Fitting a nanobody to an alanine-rich helical surface

A surface rich in alanine gives a binder little to grip. Its methyl groups offer only shallow nonpolar contact, while the charged side chains among them need polar partners or access to water. Such is the helical site considered here, on a putative 4-hydroxy-4-methyl-2-oxoglutarate aldolase from Gammaproteobacteria. All structures and binding effects described below are computed, not measured.

Target sequence: MTTESVPVALIDAYRGIAASTIGHVLQEGHIHGLPPLVADVHIVGRVTTAQIHAPDGGVLRDALIASQPGDVLVVANSGEANCACWGELRTIAARIKGLTGVVIDGPVTDVRALRTLGLPIFCSGVSAYTTRPLGEQGTVNVPVTIRGVRVQPGDLLVADDDGIYVLSPQQAGELLARLQSKEAADATRRAELQARLDQLVGS

Starting nanobody: QVQLVETGGGLVQPGGSLRLSCTASGFVFSLMLMTWYRQAPGKQRELVAVILADGSGANYTDSVRGRFTISRDNTKNMVYLQMNSLKPEDTAVYYCNVGGYRSWGQGTQVTVSS

Backbone model:
């Protein structure tokens, strides 16, 4: 039970791990096709989930209430694909709640506001067609499938401009040392290559 | 809350040695990569060394390889930088950091002058 939720210590350790570094090691757990709305992001957090059936997005209020500071909310959709379930007001509520970010299998709306509110949002696009707060369908904190990837509450999520990786708490623990070793080696190699580049361009 | 406190800097002659220390708190130290960076006036902060969480390996940039040694004591939550054969080019504020965090401590000034 406690091993089903990633501990804070592992979340902290993964803040130094790029999504692409995980991609060198794991073939599974990569959520494709959901780029960040605002570039230059890197987030690490414990997953909480919601399943919606667009155009019903009402359960997202319950998902925000159930979440904890530092969480990443992952929203799966079994309904209409071009219906935005996330906009300005939910973003403000997420910021108040202290969410680290959100991953939406679908479009978002209110994009001008979203770009300034400072919450990392991964989504498929933008739509003016939006969900309604019907509250007749949906679940919170259950396993979901998002773009072919099974995601469970308590998983570790690492996401940046290159993509999104989800690891179980056990995977996160088992892979940490290997991922950190690669990050350390890459850091020194990057510094060496940058110095050679600087010599060529005279900076 | 993550806190990093660097000490051990000072004024030293070329060829001399200094040992920097960093006390770390606010996280499980034994799980984290630790790094030393340095920043000379008017320059970008640059990597100096990285040490693996269990201390089993370390990496250095070419400018310090062979002269500097990074180490850690996981029982005391400390990381160290032993700096030998110091050159004027090593003059900088030195910072330790924990992997993935963008917050910095005050740093410790190292000045190498004849």
């Amino acid at each position: 039970m406690t091993t089903e939720s990633v501990p804070v210590a592992l979340i902290d350790a993964y803040r130094g791990i790029a999504a692409s570094t995980i991609g060198h090691v794991l073939q599974e757990g990569h959520i494709h096709g959901l780029p960040p709305l605002v570039a230059d992001v890197h987030i690490v957090g414990r997953v909480t989930t919601a399943q919606i059936h667009a155009p019903d997005g009402g359960v997202l209020r319950d998902a925000l209430i159930a979440s904890q500071p530092g969480d990443v909310l992952v929203v799966a959709n079994s309904g209409e694909a071009n219906c935005a379930c996330w906009g300005e007001l939910r973003t403000i509520a997420a910021r108040i709640k202290g969410l680290t970010g959100v991953v939406i299998d679908g479009p978002v709306t209110d994009v001008r506001a979203l770009r300034t509110l400072g919450l990392p949002i991964f989504c498929s696009g933008v739509s003016a067609y939006t969900t309604r707060p019907l509250g007749e369908q949906g679940t919170v904190n259950v396993p979901v499938t998002i773009r072919g990837v099974r995601v469970q509450p308590g998983d570790l999520l690492v996401a940046d401009d290159d993509g999104i990786y989800v690891l179980s708490p056990q995977q996160a623990g088992e892979l940490l040392a290997r991922l950190q070793s690669k990050e350390a080696a890459d850091a020194t190699r990057r510094a060496e290559l940058q110095a050679r580049l600087d010599q060529l361009v005279g900076s | 809350q993550v806190q990093l406190v660097e000490t051990g800097g000072g004024l030293v002659q070329p060829g001399g040695s200094l040992r920097l220390s960093c006390t770390a708190s606010g996280f499980v130290f034994s799980l984290m990569l630790m790094t030393w960076y340095r920043q000379a006036p008017g320059k970008q902060r640059e990597l100096v060394a990285v040490i693996l969480a269990d201390g089993s390996g370390a990496n250095y940039t070419d400018s310090v390889r062979g002269r500097f040694t990074i180490s850690r004591d996981n029982t005391k939550n400390m990381v160290y930088l032993q700096m030998n054969s110091l050159k004027p080019e090593d003059t900088a504020v030195y910072y330790c950091n924990v992997g993935g965090y963008r917050s910095w401590g005050q740093g410790t000034q190292v000045t190498v002058s004849s």

Numbering runs sequentially along each chain, without an antibody scheme. The nanobody faces two stretches of the target, Ala9 to Gly16 and Gln180 to Glu192. Every substitution is in the nanobody, and each mutant is built on and compared with the current lead, initially the starting sequence.

The first mutant combines Gly100Lys and Tyr101Glu in CDR3, and the predicted effect is negative. Lysine settles against target Gly16, which glycine only grazed, but glutamate keeps neither the tyrosine's hydrogen bond to target Asp12 nor its contact with Arg15. A carboxylate is probably a poor replacement for a donor beside aspartate.

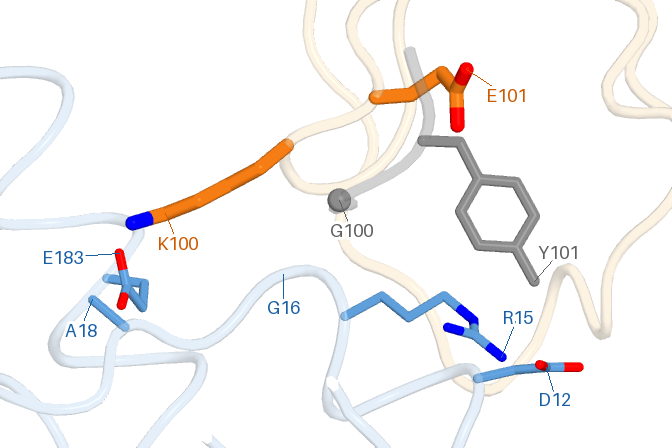
Gly100Lys and Tyr101Glu near target Asp12, Arg15 and Gly16, with old side chains gray, new ones orange and target residues blue. These views use one predicted model apiece and draw its polar contacts as dashes; only those that persist from model to model count as bonds in the text.

For Leu31Lys in CDR1 with Asn59Ser in CDR2, the predicted effect is strongly negative. Leucine rested on target Ala9 and asparagine on Thr188, but the mutant cannot be placed reliably. A charge beside alanine may be costly, though either substitution could be responsible.

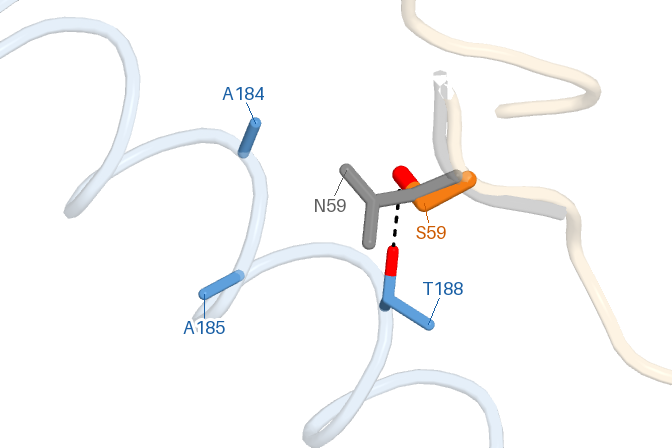
Asn59Ser with target Ala184, Ala185 and Thr188.

Asn59Ile together with Gly99Thr in CDR3 has a negative predicted effect. Isoleucine adds target Ala184 and Ala185 to the Thr188 contact, while threonine only brushes Gly16. The broader nonpolar contact looks suitable and does not explain the decline.

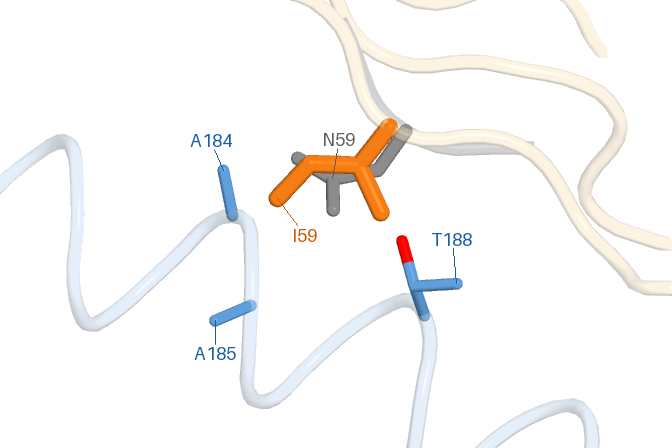
Asn59Ile with target Ala184, Ala185 and Thr188.

Pairing Leu33Gln in CDR1 with Gly99Lys gives a negative predicted effect. Glutamine hydrogen-bonds to the backbone of target Gln180 but gives up leucine's contact with Ala184. Lysine forms a salt bridge with target Glu183, yet also approaches the like-charged Arg190. Lost nonpolar contact or repulsion may outweigh the new bonds.

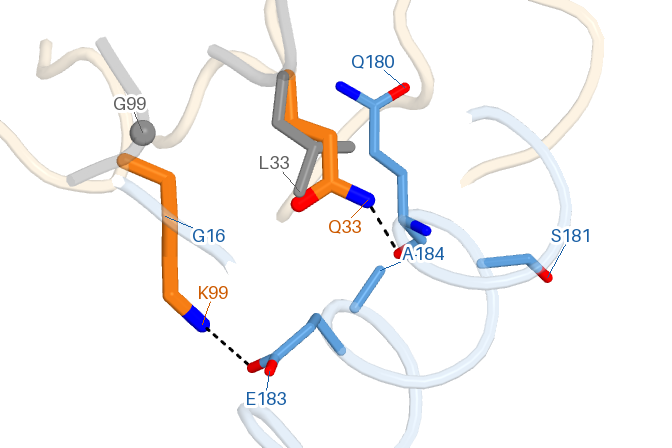
Leu33Gln and Gly99Lys with target Gly16, Gln180, Glu183 and Ala184.

With Leu31Arg and Gly100Ala, the predicted effect is sharply negative, and no dependable binding geometry emerges. Position 31 again puts a charge where leucine met target Ala9, although adding a methyl group at 100, close to Arg15 and Gly16, could also interfere.

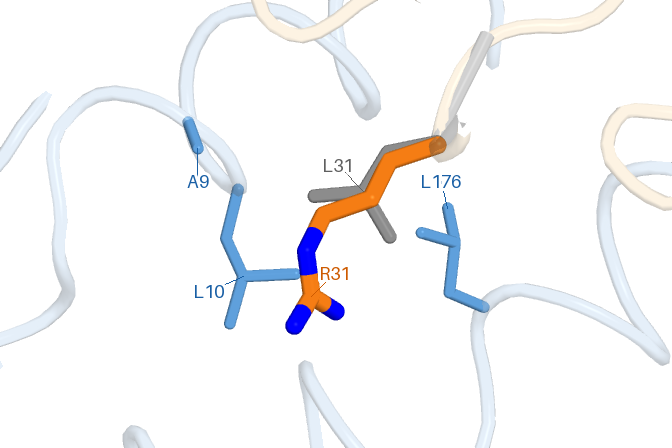
Leu31Arg, overlaid on the current lead's pose, with target Ala9, Leu10 and Leu176.

Val28Ile in CDR1 has a large negative predicted effect. Valine lay against target Ala9, whereas the isoleucine mutant has no trustworthy placement. The two side chains differ by one methylene group, which suggests very little spare room.

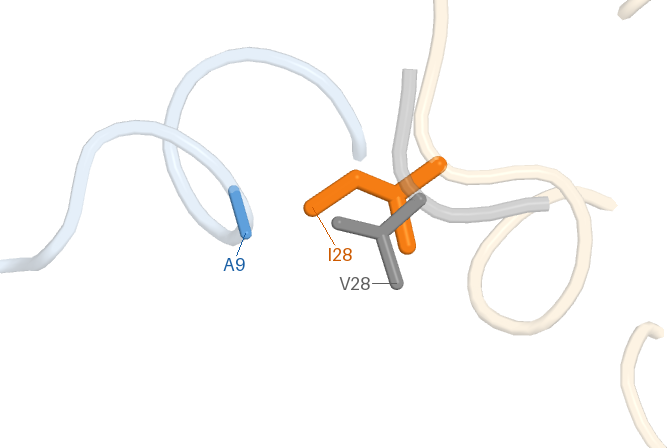
Val28Ile beside target Ala9.

The predicted effect of Leu33Phe with Leu52Ala in CDR2 is strongly negative. The leucines covered target Gln180, Ala184 and Ser181, and without them the docking becomes uncertain. The ring may crowd the helix, or the alanine may leave a gap.

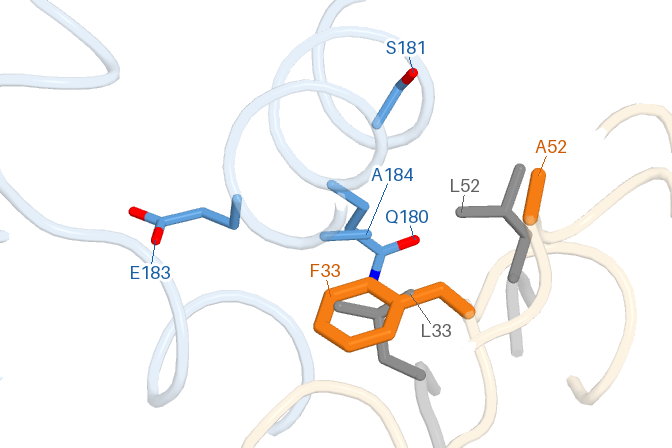
Leu33Phe and Leu52Ala with target Gln180, Ser181 and Ala184.

For Met32Phe in CDR1 with Gly99Asn, the predicted effect is about neutral. Phenylalanine touches target Asp12 and Ala13 as methionine did, and asparagine gains a hydrogen bond to the Gly16 backbone. Such a bond may do little more than replace one made to water.

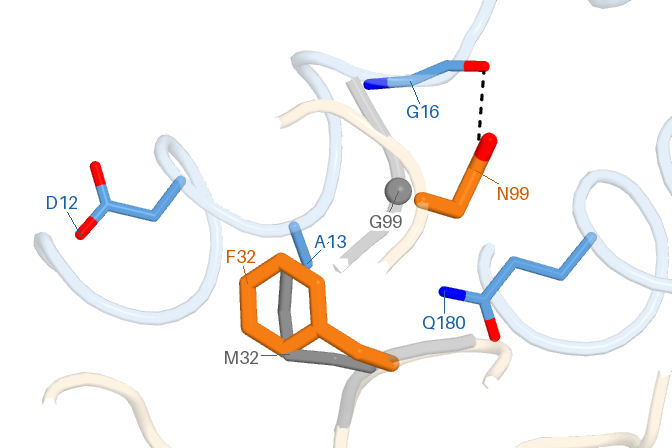
Met32Phe and Gly99Asn with target Asp12, Ala13 and Gly16.

Arg102Asn in CDR3 has a positive predicted effect. Neither side chain makes lasting contact with the target, but neighboring Tyr101 now rests against target Asp12 as well as hydrogen-bonding to it. The benefit may be indirect, through loop shape or charge. This mutant becomes the current lead.

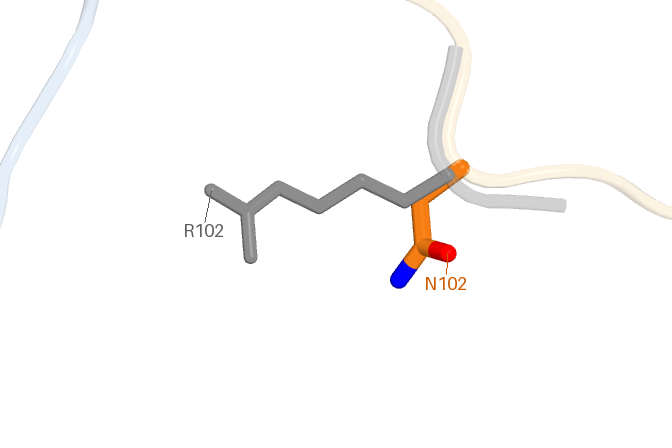
Arg102Asn, with no target residue near enough to draw.

For Met32Asn alone, the predicted effect is strongly negative. Asparagine retains the contact with target Ala13 but loses Asp12, and nanobody Tyr101 lets go of Asp12 too. In this background, the shorter side chain seems to unsettle the arrangement around the aspartate.

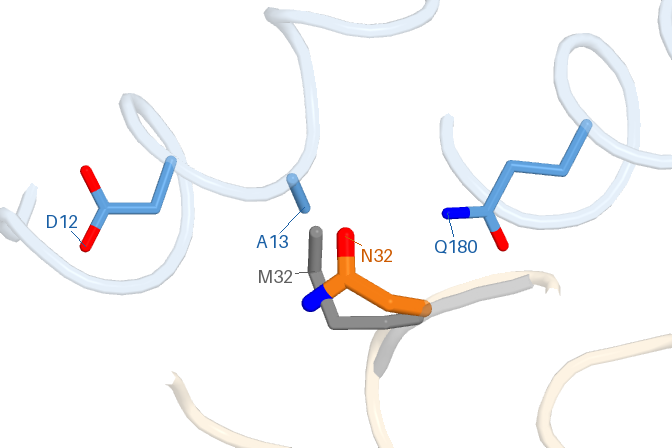
Met32Asn with target Asp12 and Ala13.

Ser56Asp in CDR2 gives a negative predicted effect. Neither serine nor aspartate steadily touches the target, so the contacts offer no explanation.

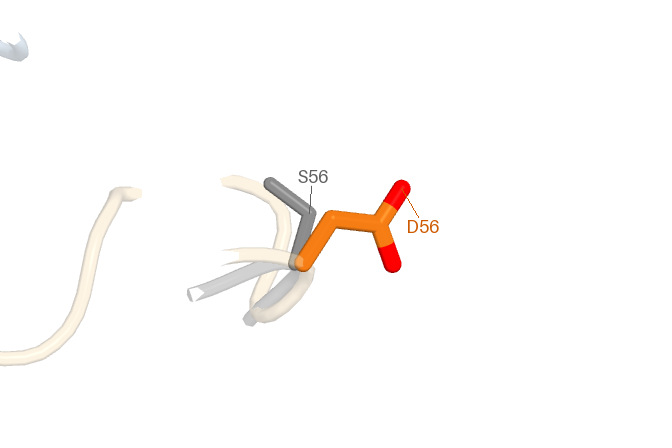
Ser56Asp, with no target residue near enough to draw.

Combining Leu33Arg with Val50Phe in CDR2 has a large negative predicted effect. Both original side chains met target Ala184, and the mutant yields no credible arrangement. Two bulkier residues, one charged, plausibly overfill this close approach.

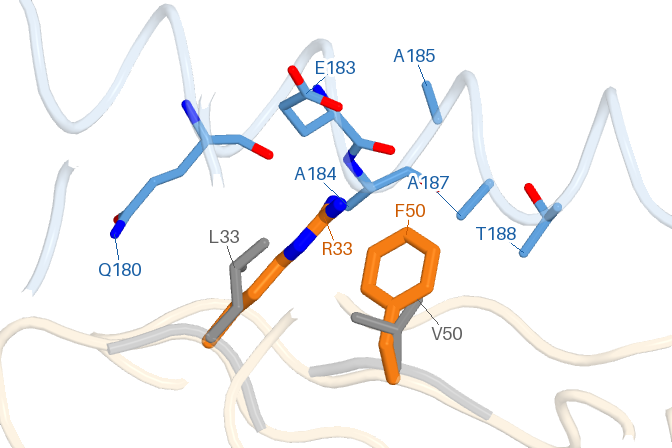
Leu33Arg and Val50Phe, overlaid on the current lead's pose, with target Gln180, Ala184 and Ala187.

When Met32Phe accompanies Gly99Phe, the predicted effect is negative. Phe32 preserves methionine's contacts and Phe99 reaches target Glu183 and Ala187, but nanobody Tyr101 loses both Asp12 and Arg15. Since Phe32 appeared in a neutral mutant, the ring at 99 is the likelier cause, perhaps by displacing CDR3.

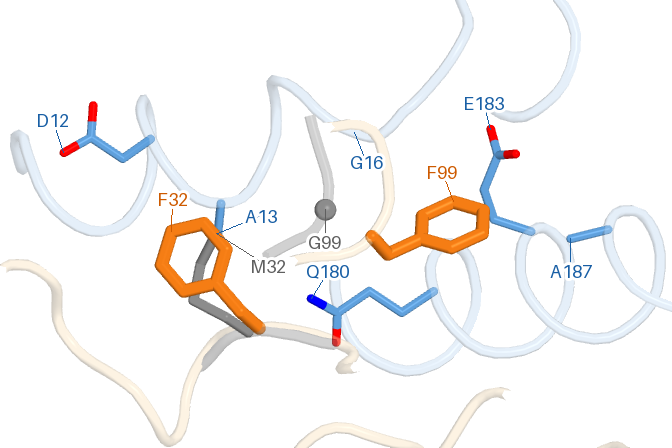
Met32Phe and Gly99Phe with target Asp12, Ala13, Glu183 and Ala187.

Leu31Met with Gly99Thr has a positive predicted effect. Flexible, nonpolar methionine keeps target Ala9 and the backbone hydrogen bond to Gln180 while also reaching Leu10. Threonine sits against target Gly16, and the backbone of nanobody Asp62 gains a hydrogen bond to Glu192. Tyr101 loses target Asp12, so that loss is evidently not always decisive. Neither substitution can be credited alone, and both enter the current lead.

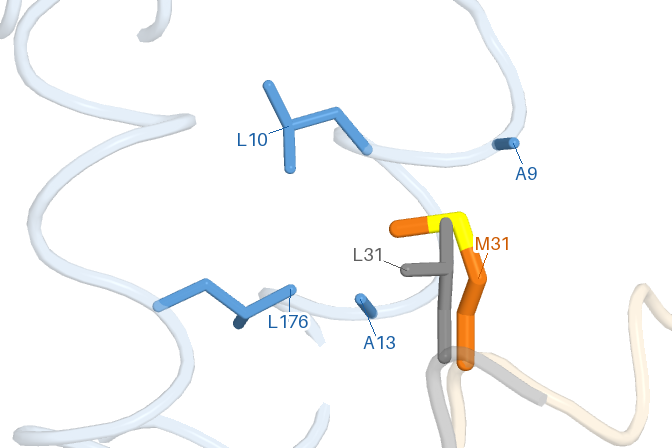
Leu31Met with target Ala9, Leu10 and Leu176.

For Met32Lys with Leu33Ile, the predicted effect is severely negative. Methionine lay against target Asp12 and Ala13, and leucine against Gln180, but the mutant's position is unresolved. Lysine might be expected to suit aspartate, yet burying its charge, or branching next to the backbone at 33, may disturb CDR1.

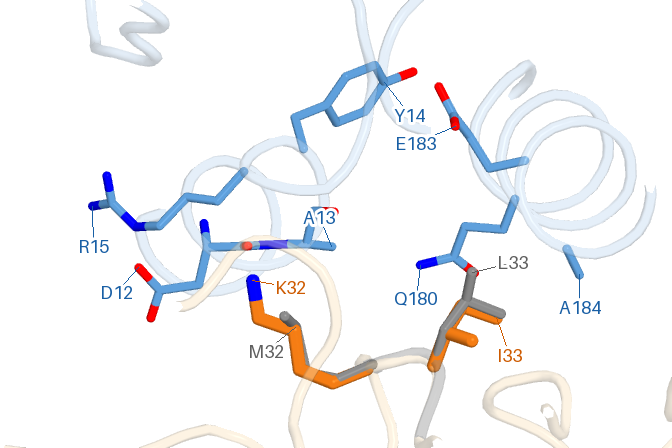
Met32Lys and Leu33Ile, overlaid on the current lead's pose, with target Asp12, Ala13 and Gln180.

Leu33Gln with Leu52Phe has a strongly negative predicted effect. Glutamine again bonds to the backbone of target Gln180, phenylalanine extends from Ser181 to Ala184, and nanobody Tyr101 regains its hydrogen bond to Asp12. These gains do not account for the result, although the cost of burying an amide might contribute.

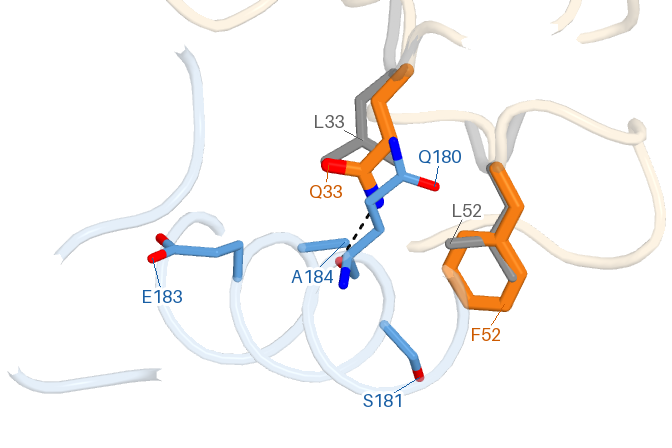
Leu33Gln and Leu52Phe with target Gln180, Ser181 and Ala184.

The predicted effect of Met32Asn with Thr99Lys is positive. Asparagine trades methionine's contacts for a hydrogen bond to target Asp12, and lysine keeps Gly16 while forming a salt bridge with Glu183. Nanobody Val28 gains contact and a backbone hydrogen bond with Asp12, and Leu33 recovers Ala184, though framework Leu47 loses Ala191. Asn32 fared badly earlier, when it made no such bond, so its value appears to depend on its neighbors. Both substitutions join the current lead.

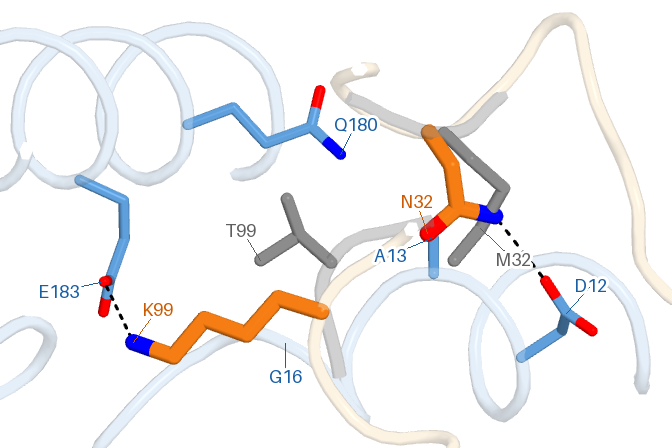
Met32Asn and Thr99Lys with target Asp12, Gly16 and Glu183.

Phe27Lys with Met31His, both in CDR1, gives a negative predicted effect. Lysine forms a salt bridge with target Asp12, which phenylalanine only skimmed, but comes near the positive Arg15. Histidine keeps Ala9 and loses Leu10, and nanobody Val28 loses both Ala9 and Asp12. The salt bridge and smaller gains elsewhere apparently cannot offset these changes.

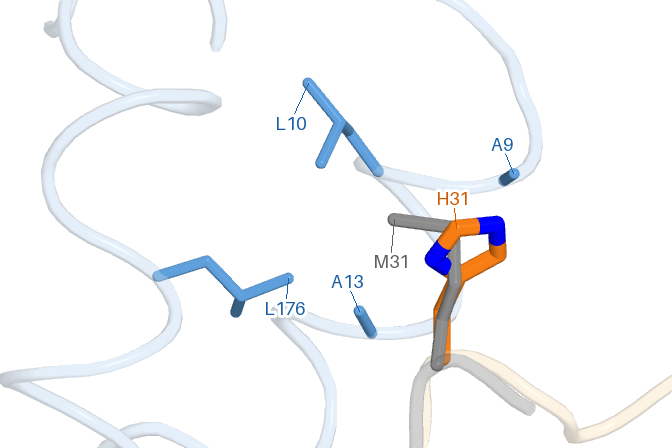
Met31His with target Ala9, Leu10 and Leu176.

The best design overall carries Leu31Met, Met32Asn, Gly99Lys and Arg102Asn. Its interface is modelled with confidence, and its predicted binding is far better than that of the starting nanobody.

Final sequence: QVQLVETGGGLVQPGGSLRLSCTASGFVFSMNLMTWYRQAPGKQRELVAVILADGSGANYTDSVRGRFTISRDNTKNMVYLQMNSLKPEDTAVYYCNVKGYNSWGQGTQVTVSS

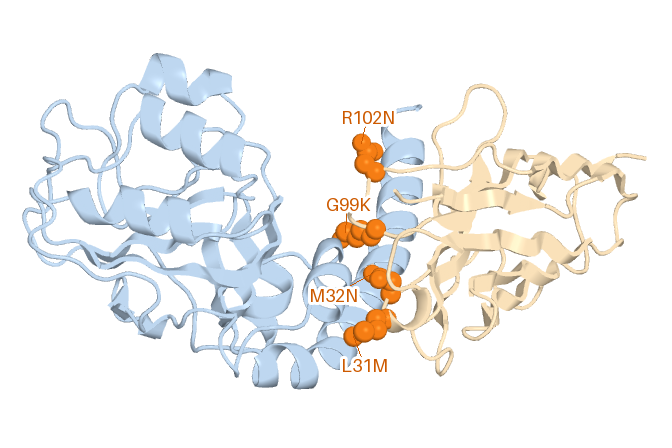
The final complex, with the target pale blue, the nanobody pale orange and side chains that differ from the start as orange spheres.

On this target, the predictions favor closely fitted aliphatic side chains over the alanines. Nanobody Val28 and Met31 cover target Ala9, with methionine extending to Leu10, while Leu33 and Val50 meet Ala184. Leu47 and Asn59 continue the interface to target Thr188.

The target's acidic residues call for well-placed donors and positive charges. Nanobody Asn32 and Tyr101 hydrogen-bond to Asp12, Lys99 pairs with Glu183, and framework Arg65 pairs with Glu192. Asn32 is favored only in the company of Met31 and Lys99, and asparagine is preferred to arginine at 102, outside the direct contacts.

The predictions argue against enlarging Val28 or placing an acid at 56. With less certainty, because these substitutions came in pairs, they also disfavor charge at 31, any tested replacement of Leu33, an aromatic ring at 99 and glutamate at 101. An added hydrogen bond or salt bridge appears worthwhile only when the surrounding nonpolar fit survives.